Substitutions in an antibody Fv modelled against an Aminiphilus histidine triad protein

The target is a histidine triad nucleotide-binding protein from Aminiphilus. Its site comprises helical and loop residues near the N-terminus, part of a strand, and a loop arginine further along the chain. All structures and binding effects described here are computed, and none is measured.

Target sequence: MNEMCLFCGICRGAVAAQVIRQDEWTVSFRDINPVAPGHVLVVPRKHVPSAAQCDDPEMWGHLMCAVVETARAVGFEERGYRLVVNCGEEACQTIPHLHVHLLSGRRFSWPPG

Starting Fv: VH: DVQLQESGPGLVKPSQSLSLTCSVTGYTYNLNEDWNWIRQFPGNKLEWMGYIDYFGETAYNPSLKNRVSITRDTSKNQFFLKLNSVTAEDTARYYCTRTVNGKMYWGQGTLVTVSA VL: DIVMTQSQKFMSTSVGDRVSITCKASQNVYNVVAWYQQKPGQSPKLLIYSASTRHTGVPDRFTGSGSGTDFTLTINNMKSEDLADYFCQQSLSTSETFGAGTKLELK

Co-folded model of the target and the binder:
């Protein structure tokens, strides 16, 4: 029962977003508070609260394939990109709906964090 | 432009079922959109009744106590409202709507009167 | 259900006025609020979505503001064609809800 979830609302069209691409399982849209010149979120349509609560290999497959196709569509391949999935408070997960950050457009630091 | 047009009987007897059709013309295919039924009572109060999405999943207003169902026929670009066991309190103007990317678009509405 | 309260049922106004219509949500709806205008005999028309984004074709004298629970629709330089009913709506929850409406009238 995820009646009050921003990302579920985006997936069903009730909440406005800059949608880049979508398929039967996922929606990709731009982050409204970007932390890199290219910052896209890729989310499952099904409400999964966190990475720790997704034990469906098919969902992970759909999600990761959608991330790669989205990176291709927005042109992030040439410079490279970083994928980040935050799980839990100390990892800075703020929205309780599984999402992949797709980041590109600048040099990123190593190590992460 | 996408156009929505409601149709159905304007008069329904108490205890019977209300059935309406929403006919959609124009460009319609979007994976993240909802198709809704909303009614407006005398006195202008608006009530969301339910939606059906692109994948055929539905959700309904709990206050309608399982009296409502929404179905569709994608081959005809139509979706349907059925409201069972109507009373005079169901007299209203019924709208079909389309929500896409946070924006709701309304049909013209059809008046349904429940009277003996 | 999230209750959307428009405390002003009627407002008397004059052409040229600044008019502010308020809407309060019973719980946090972020910015997932829309405003509609309805004239007699017509269906509601979208004015504002996402609390402050004007829909295409809406004059810039209409502005929306607020987030969380408190929302305002403001009409600057009111025109006679703006006399109508105005409704707020939240669509964050699956069971979407509307305010009871505010009717603008000439004094």
């Amino acid at each position: 029962m995820n009646e009050m979830c921003l990302f579920c609302g985006i997936c069903r069209g009730a909440v406005a977003a800059q949608v880049i691409r979508q398929d039967e399982w996922t929606v990709s849209f731009r982050d409204i508070n970007p932390v890199a010149p290219g910052h896209v979120l890729v989310v499952p349509r099904k409400h999964v609260p966190s990475a720790a609560q997704c034990d469906d290999p098919e969902m992970w497959g759909h999600l990761m394939c959608a991330v790669v196709e989205t990176a291709r569509a927005v042109g992030f391949e040439e410079r490279g990109y970083r994928l980040v999935v935050n799980c839990g408070e100390e990892a800075c997960q703020t929205i309780p709906h599984l999402h992949v950050h797709l980041l590109s457009g600048r040099r990123f630091s190593w190590p992460p964090g | 432009d996408v156009q929505l047009q409601e149709s159905g009987p304007g008069l329904v007897k108490p205890s019977q079922s209300l059935s309406l059709t929403c006919s959609v013309t124009g460009y319609t295919y979007n994976l993240n959109e909802d198709w809704n039924w909303i009614r407006q009572f005398p006195g202008n109060k608006l009530e969301w009744m339910g939606y059906i999405d692109y994948f055929g999943e539905t959700a309904y207003n709990p206050s309608l106590k399982n009296r409502v169902s929404i179905t569709r026929d994608t081959s005809k670009n139509q979706f349907f409202l059925k409201l069972n066991s109507v009373t005079a309190e169901d007299t209203a103007r019924y709208y079909c709507t389309r929500t896409v990317n946070g924006k709701m678009y309304w049909g013209q509405g059809t008046l349904v009167t429940v009277s003996a | 259900d999230i209750v959307m309260t428009q405390s002003q049922k009627f407002m008397s106004t004059s052409v040229g006025d600044r008019v502010s219509i308020t809407c309060k949500a019973s719980q946090n709806v972020y910015n997932v609020v829309a405003w509609y205008q309805q004239k007699p005999g017509q269906s509601p028309k979208l004015l504002i979505y996402s609390a402050s984004t004007r829909h295409t074709g809406v004059p810039d004298r209409f502005t929306g503001s607020g987030s969380g629970t408190d929302f305002t629709l403001t009409i600057n330089n009111m025109k006679s064609e703006d006399l109508a009913d105005y409704f707020c709506q939240q669509s964050l929850s699956t069971s979407e809800t509307f305010g009871a409406g505010t009717k603008l009238e000439l004094k």

Numbering is sequential along each chain, and residues without a heavy-chain or light-chain label belong to the target. At the start, the heavy chain covers R12, G13, A16, A17, Q22 to E24 and R45, while the light chain meets E3, M4, L6, R12 and A14 to A16. Each mutant is made from, and compared with, the current lead, initially the starting Fv.

Heavy-chain L31T alters a CDR-H1 leucine that rests against Q22 and D23. Here the substitution is predicted to keep binding steady. Threonine only grazes Q22, while heavy-chain N32 trades its backbone hydrogen bond with G13 for contacts with C11 and R45, and heavy-chain D34 gains a backbone bond with R12. The leucine's packing seems dispensable or compensated, and the lead is unchanged.

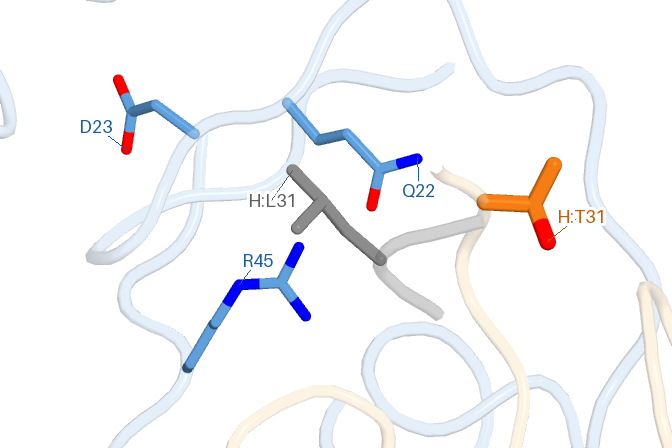
Heavy-chain L31T near Q22, D23 and R45, with the old side chain in gray, the new one in orange and target residues in blue. The close-ups each come from a single predicted structure, whose polar contacts are dashed; the text goes by what most predictions agree on, which may be fewer bonds.

Heavy-chain T99L replaces a CDR-H3 threonine that scarcely reaches G13 and A14. The T99L variant shows better predicted binding and becomes the current lead. Leucine packs against A14, probably filling space beside these small residues with nonpolar surface. Heavy-chain N32 and D34 rearrange as they do in L31T, which brings no gain, so the leucine's own packing is the likelier cause.

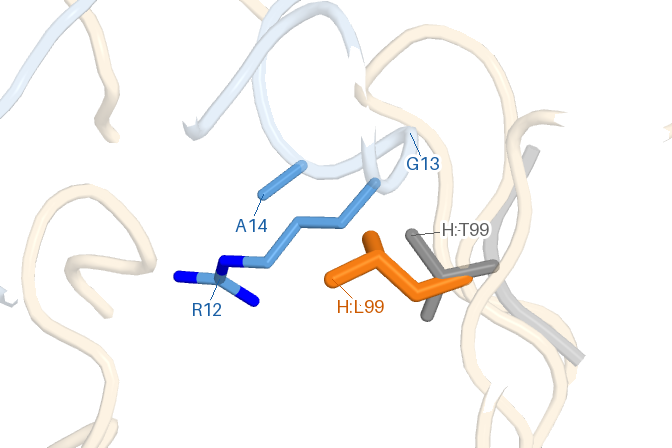
Heavy-chain T99L with target R12, G13 and A14.

Heavy-chain G102S adds a side chain to a CDR-H3 glycine whose backbone hydrogen-bonds with that of G13. The substitution is predicted to weaken the interaction greatly and is dropped. Serine keeps that bond, bonds to the A14 backbone and touches V15 and A16, although light-chain Y49 loses A16. The added contacts do not explain the decline; the loop may need glycine's small size or backbone freedom.

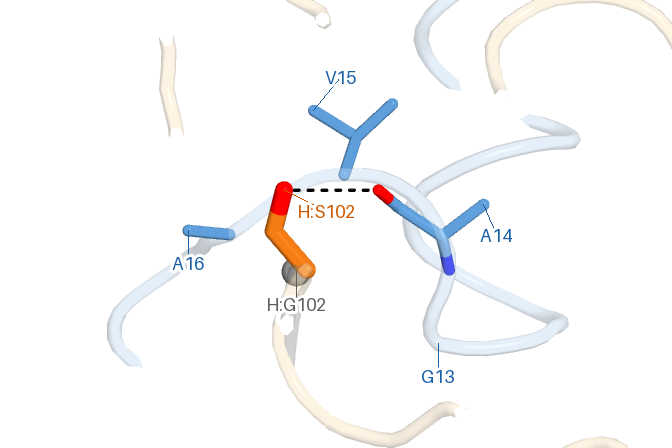
Heavy-chain G102S with target G13 through A16.

Heavy-chain L99W enlarges the leucine that now lies against A14. Following L99W, the complex shows severely impaired predicted binding, and leucine stays. The mutant has no reliable modelled placement, so its contacts are unknown. Plausibly, a space that accommodates leucine is too small for a rigid indole ring.

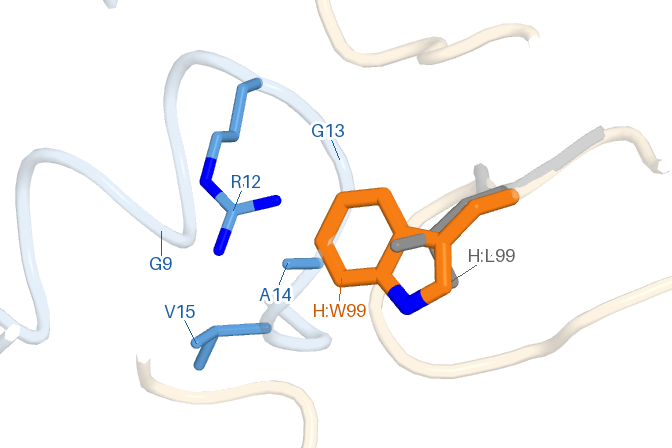
Heavy-chain L99W laid onto the earlier design's pose, with target G9 and R12 through V15.

Light-chain V32H changes a CDR-L1 valine in contact with V15. The binder bearing V32H is expected to hold the target far less well than the current lead, which is retained. How this mutant sits on the target is also uncertain. Histidine is larger and more polar than valine and may fit poorly into a close hydrophobic contact.

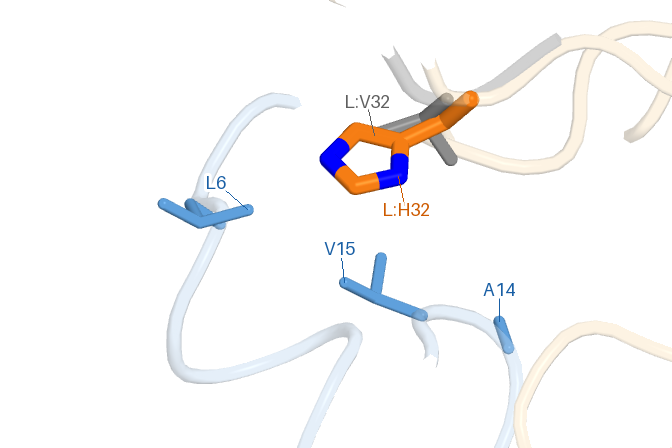
Light-chain V32H with target L6, A14 and V15.

Heavy-chain N32D puts a charge on a CDR-H1 asparagine that packs against C11 and hydrogen-bonds to Q22 and R45. The N32D variant has reduced predicted binding and is set aside. Aspartate touches Q22 and makes a backbone bond with G13, but the bonds to Q22 and R45 disappear, as does the backbone bond between heavy-chain D34 and R12. No salt bridge with R45 forms, suggesting that this spot prefers a neutral group able to both donate and accept hydrogen bonds.

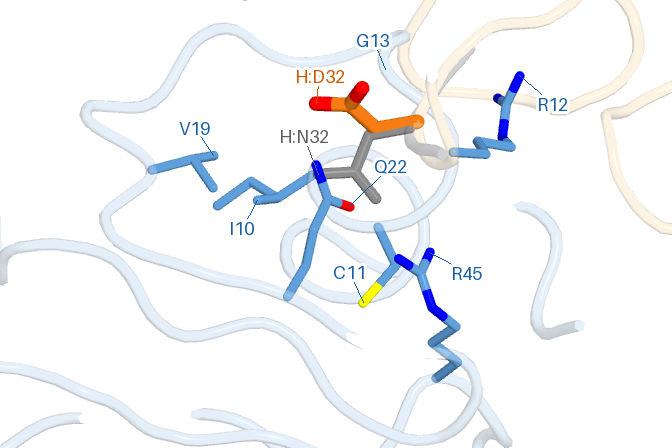
Heavy-chain N32D with target residues including C11, G13, Q22 and R45.

Light-chain L92Q replaces a CDR-L3 leucine that packs on M4 and L6 and bonds to R12 through its backbone. Here the substitution lowers predicted binding and is not kept. Glutamine still touches M4 and L6 and adds a hydrogen bond to the M4 backbone, but light-chain positions 91 and 92 both lose their backbone bonds to R12. A polar amide is probably a poor partner for this hydrophobic patch.

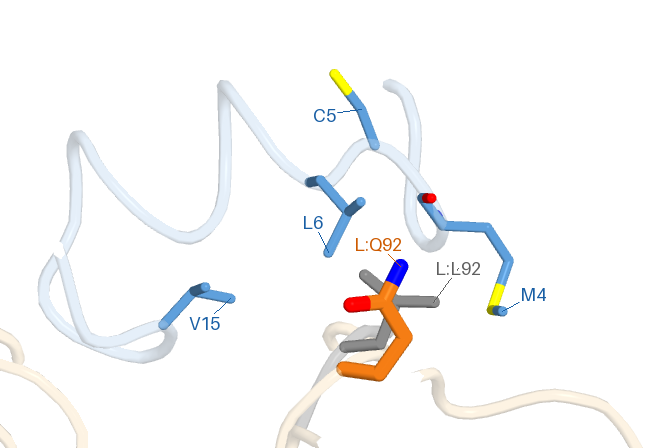
Light-chain L92Q with target M4, C5, L6 and V15.

Heavy-chain D34T removes a CDR-H1 aspartate that meets R12 through packing, a backbone hydrogen bond and a salt bridge. The D34T variant shows better modelled binding and takes over as the current lead. Threonine gives up the salt bridge, keeps the other contacts and adds a bond to the R12 backbone. Heavy-chain L99 now packs on G13 too, while light-chain Y49, S91 and S93 lose contacts with A16, A14 and R12, respectively. Burying the carboxylate may cost more than its salt bridge returns, especially with light-chain E96 available to pair with R12.

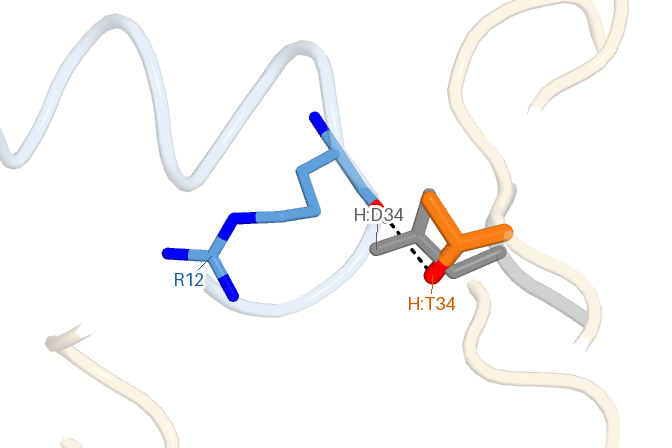
Heavy-chain D34T with target R12.

Heavy-chain Y51F takes the hydroxyl from a CDR-H2 tyrosine lying against R12. This substitution is predicted to leave the interaction essentially alone, so tyrosine stays. Phenylalanine packs on R12 in the same way, suggesting that the ring is the useful part. The salt bridge from light-chain E96 to R12 disappears without evident cost.

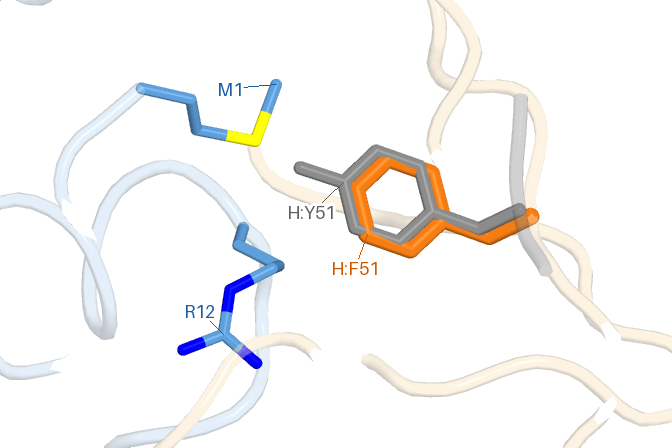
Heavy-chain Y51F with target M1 and R12.

Light-chain L92Y puts an aromatic ring in place of the leucine on M4 and L6. Following L92Y, the complex shows about the same predicted binding, and the lead stands. Tyrosine retains the backbone bond to R12, extends the packing to C5 and bonds to the M4 backbone. Glutamine also bonds there yet fares worse, so nonpolar surface and the hold on R12 probably matter more.

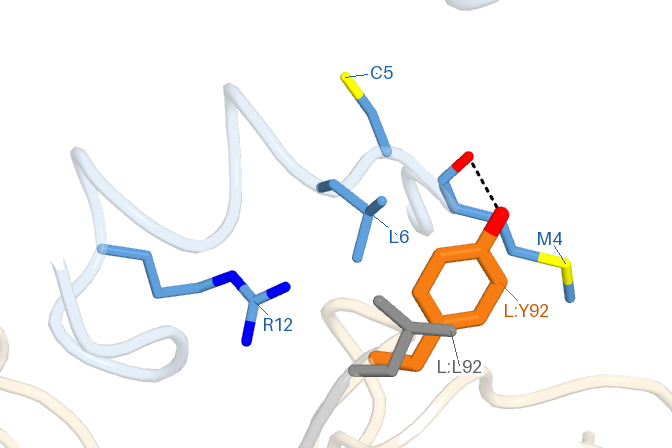
Light-chain L92Y with target M4, C5, L6 and R12.

Light-chain N28M changes a CDR-L1 asparagine at the fringe of M4. The binder bearing N28M is expected to stick about as well as the current lead and does not replace it. Methionine makes equally faint contact, and the position seems too peripheral for added hydrophobicity to help.

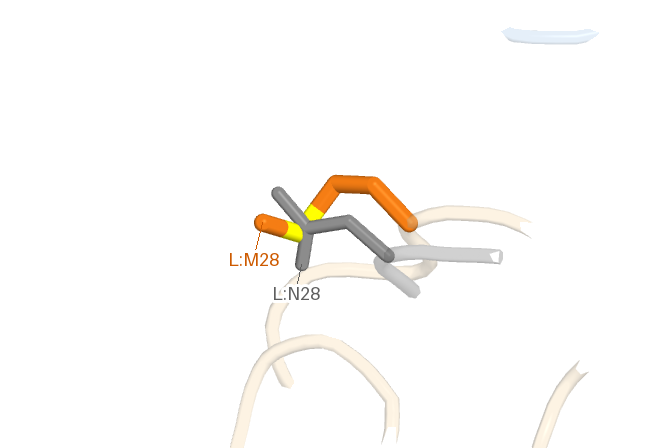
Light-chain N28M, with no target residue close enough to be drawn.

Light-chain S91M lengthens a CDR-L3 serine whose backbone hydrogen-bonds to R12. The S91M variant has essentially unchanged predicted binding and is not adopted. Methionine preserves the bond and adds no packing, as might be expected where the main chain makes the contact.

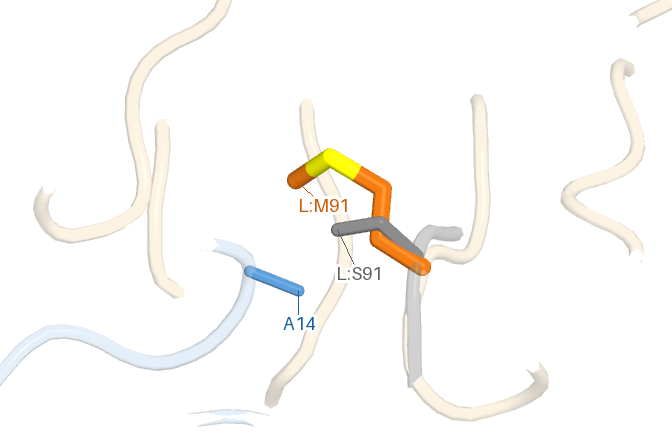
Light-chain S91M with target A14.

Heavy-chain N32S shortens the asparagine that now packs on C11 and V27 and bonds to Q22 and R45. Here predicted binding holds steady, and asparagine is retained. Serine loses V27 but keeps the bonds to Q22 and R45 and adds one to the C11 backbone. Heavy-chain N30 also bonds to Q22, while light-chain E96 loses its salt bridge. The contrast with aspartate supports a preference for a neutral polar side chain.

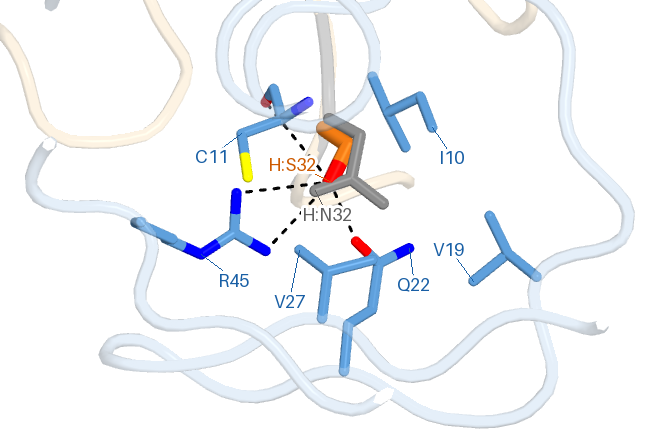
Heavy-chain N32S with target residues including C11, Q22, V27 and R45.

Light-chain S91V places a branched side chain on the serine that holds R12 by its backbone. The S91V variant shows comparable computed binding, leaving the lead in place. Valine keeps the bond and packs against A14, while light-chain T94 loses its backbone bond with E3 and light-chain E96 its salt bridge. These changes may offset each other, or each may matter little.

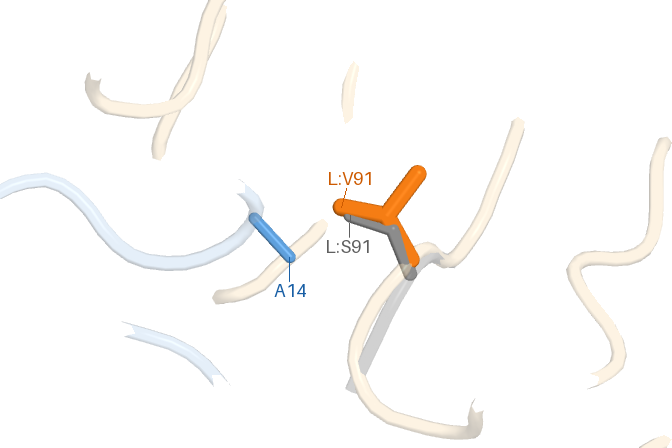
Light-chain S91V with target A14.

Light-chain L92M exchanges the leucine on M4 and L6 for a more flexible hydrophobic residue. The substitution is predicted to make little difference and is not carried forward. Methionine covers M4, C5 and L6 and keeps the backbone bond to R12, although the light-chain E96 salt bridge again lapses. The patch appears to accept several shapes of largely nonpolar side chain.

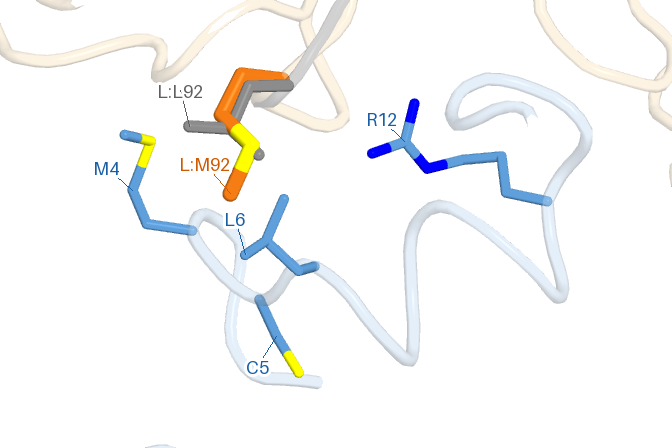
Light-chain L92M with target M4, C5, L6 and R12.

Light-chain T94V alters a CDR-L3 threonine that packs on E3 and shares a backbone hydrogen bond with it. Following T94V, modelled binding is about the same, and threonine stays. Valine leaves E3 and packs on R12 instead, with loss of the light-chain E96 salt bridge. The attachment to E3 thus seems replaceable.

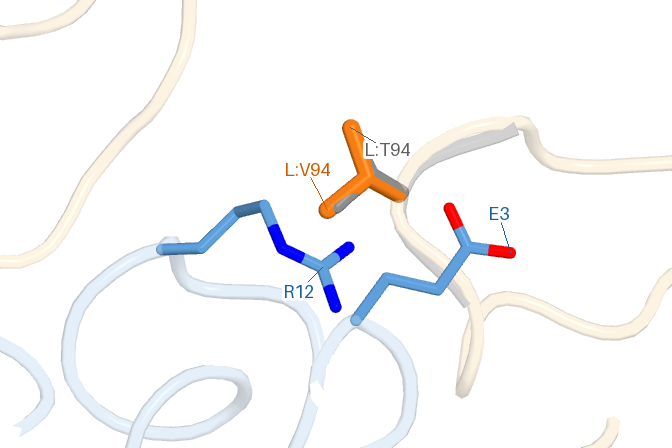
Light-chain T94V with target E3 and R12.

Heavy-chain T34I replaces the threonine that packs on R12 and hydrogen-bonds with its backbone. The binder bearing T34I is predicted to hold the target about as well as the current lead, which remains. Isoleucine keeps the packing but none of the hydrogen bonds, and the light chain regains contacts with A14 and A16. The benefit of D34T therefore probably comes from exchanging a charge for a neutral, branched side chain, with little owed to the hydroxyl.

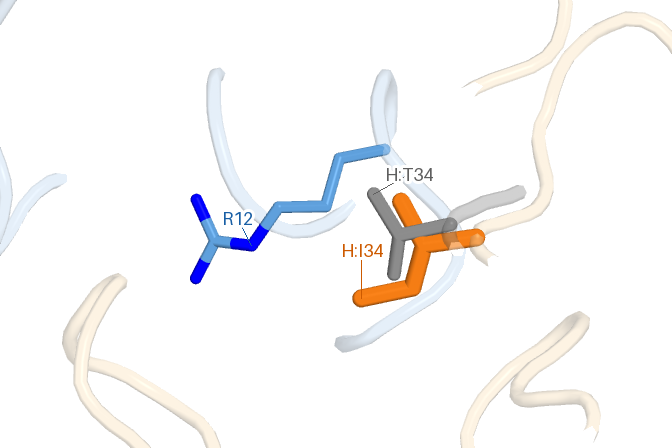
Heavy-chain T34I with target R12.

Heavy-chain E33R reverses the charge of a CDR-H1 glutamate that only brushes C11, R12 and G13. The E33R variant has reduced predicted binding and is discarded. Arginine is similarly marginal, but heavy-chain T34 loses its hydrogen bonds with R12 and light-chain E96 its salt bridge. T34I tolerates those same losses, so they are an incomplete explanation; positive charge near R12 or a disturbed loop may be responsible.

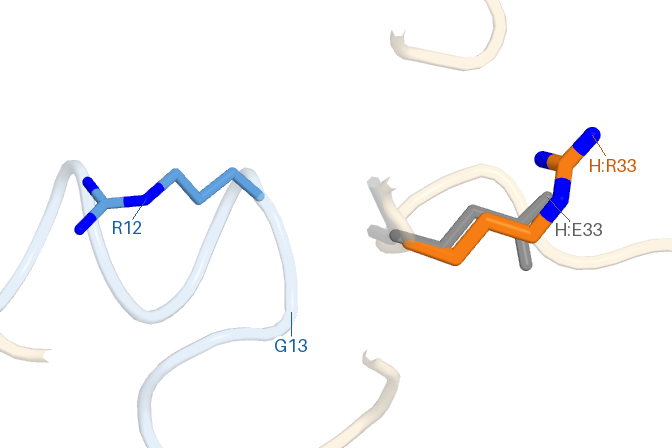
Heavy-chain E33R with target R12 and G13.

The best design overall carries heavy-chain T99L+D34T and the original light chain. Its predicted binding is far better than that of the starting Fv, and its interface is modelled with confidence.

Final Fv: VH: DVQLQESGPGLVKPSQSLSLTCSVTGYTYNLNETWNWIRQFPGNKLEWMGYIDYFGETAYNPSLKNRVSITRDTSKNQFFLKLNSVTAEDTARYYCTRLVNGKMYWGQGTLVTVSA VL: DIVMTQSQKFMSTSVGDRVSITCKASQNVYNVVAWYQQKPGQSPKLLIYSASTRHTGVPDRFTGSGSGTDFTLTINNMKSEDLADYFCQQSLSTSETFGAGTKLELK

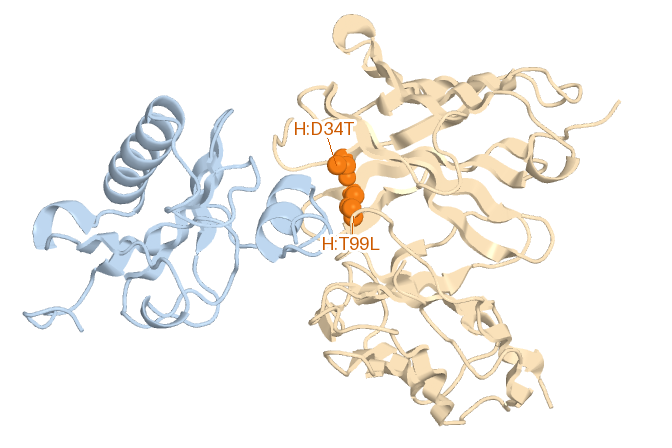
The whole final complex, with the target in pale blue, the binder in pale orange and side chains that differ from the start as orange spheres.

The predictions favor a close, largely uncharged fit around R12, G13 and A14. This means leucine at heavy-chain 99, glycine at heavy-chain 102 within the CDR-H3 stretch that bonds to the G13 backbone, and threonine or isoleucine at heavy-chain 34. Either tyrosine or phenylalanine at heavy-chain 51 serves against R12. On the flanks, they favor asparagine or serine at heavy-chain 32 for Q22 and R45, valine at light-chain 32 for V15, and leucine, methionine or tyrosine at light-chain 92 for M4 and L6. Heavy-chain 31 and light-chain 28, 91 and 94 tolerate the substitutions tried.

The predictions disfavor tryptophan at heavy-chain 99, serine at heavy-chain 102 and histidine at light-chain 32 most strongly. Aspartate at heavy-chain 32 or 34, arginine at heavy-chain 33 and glutamine at light-chain 92 also fare poorly. At this site, an extra hydrogen bond or salt bridge is a less reliable guide to predicted binding than a side chain of suitable size and polarity.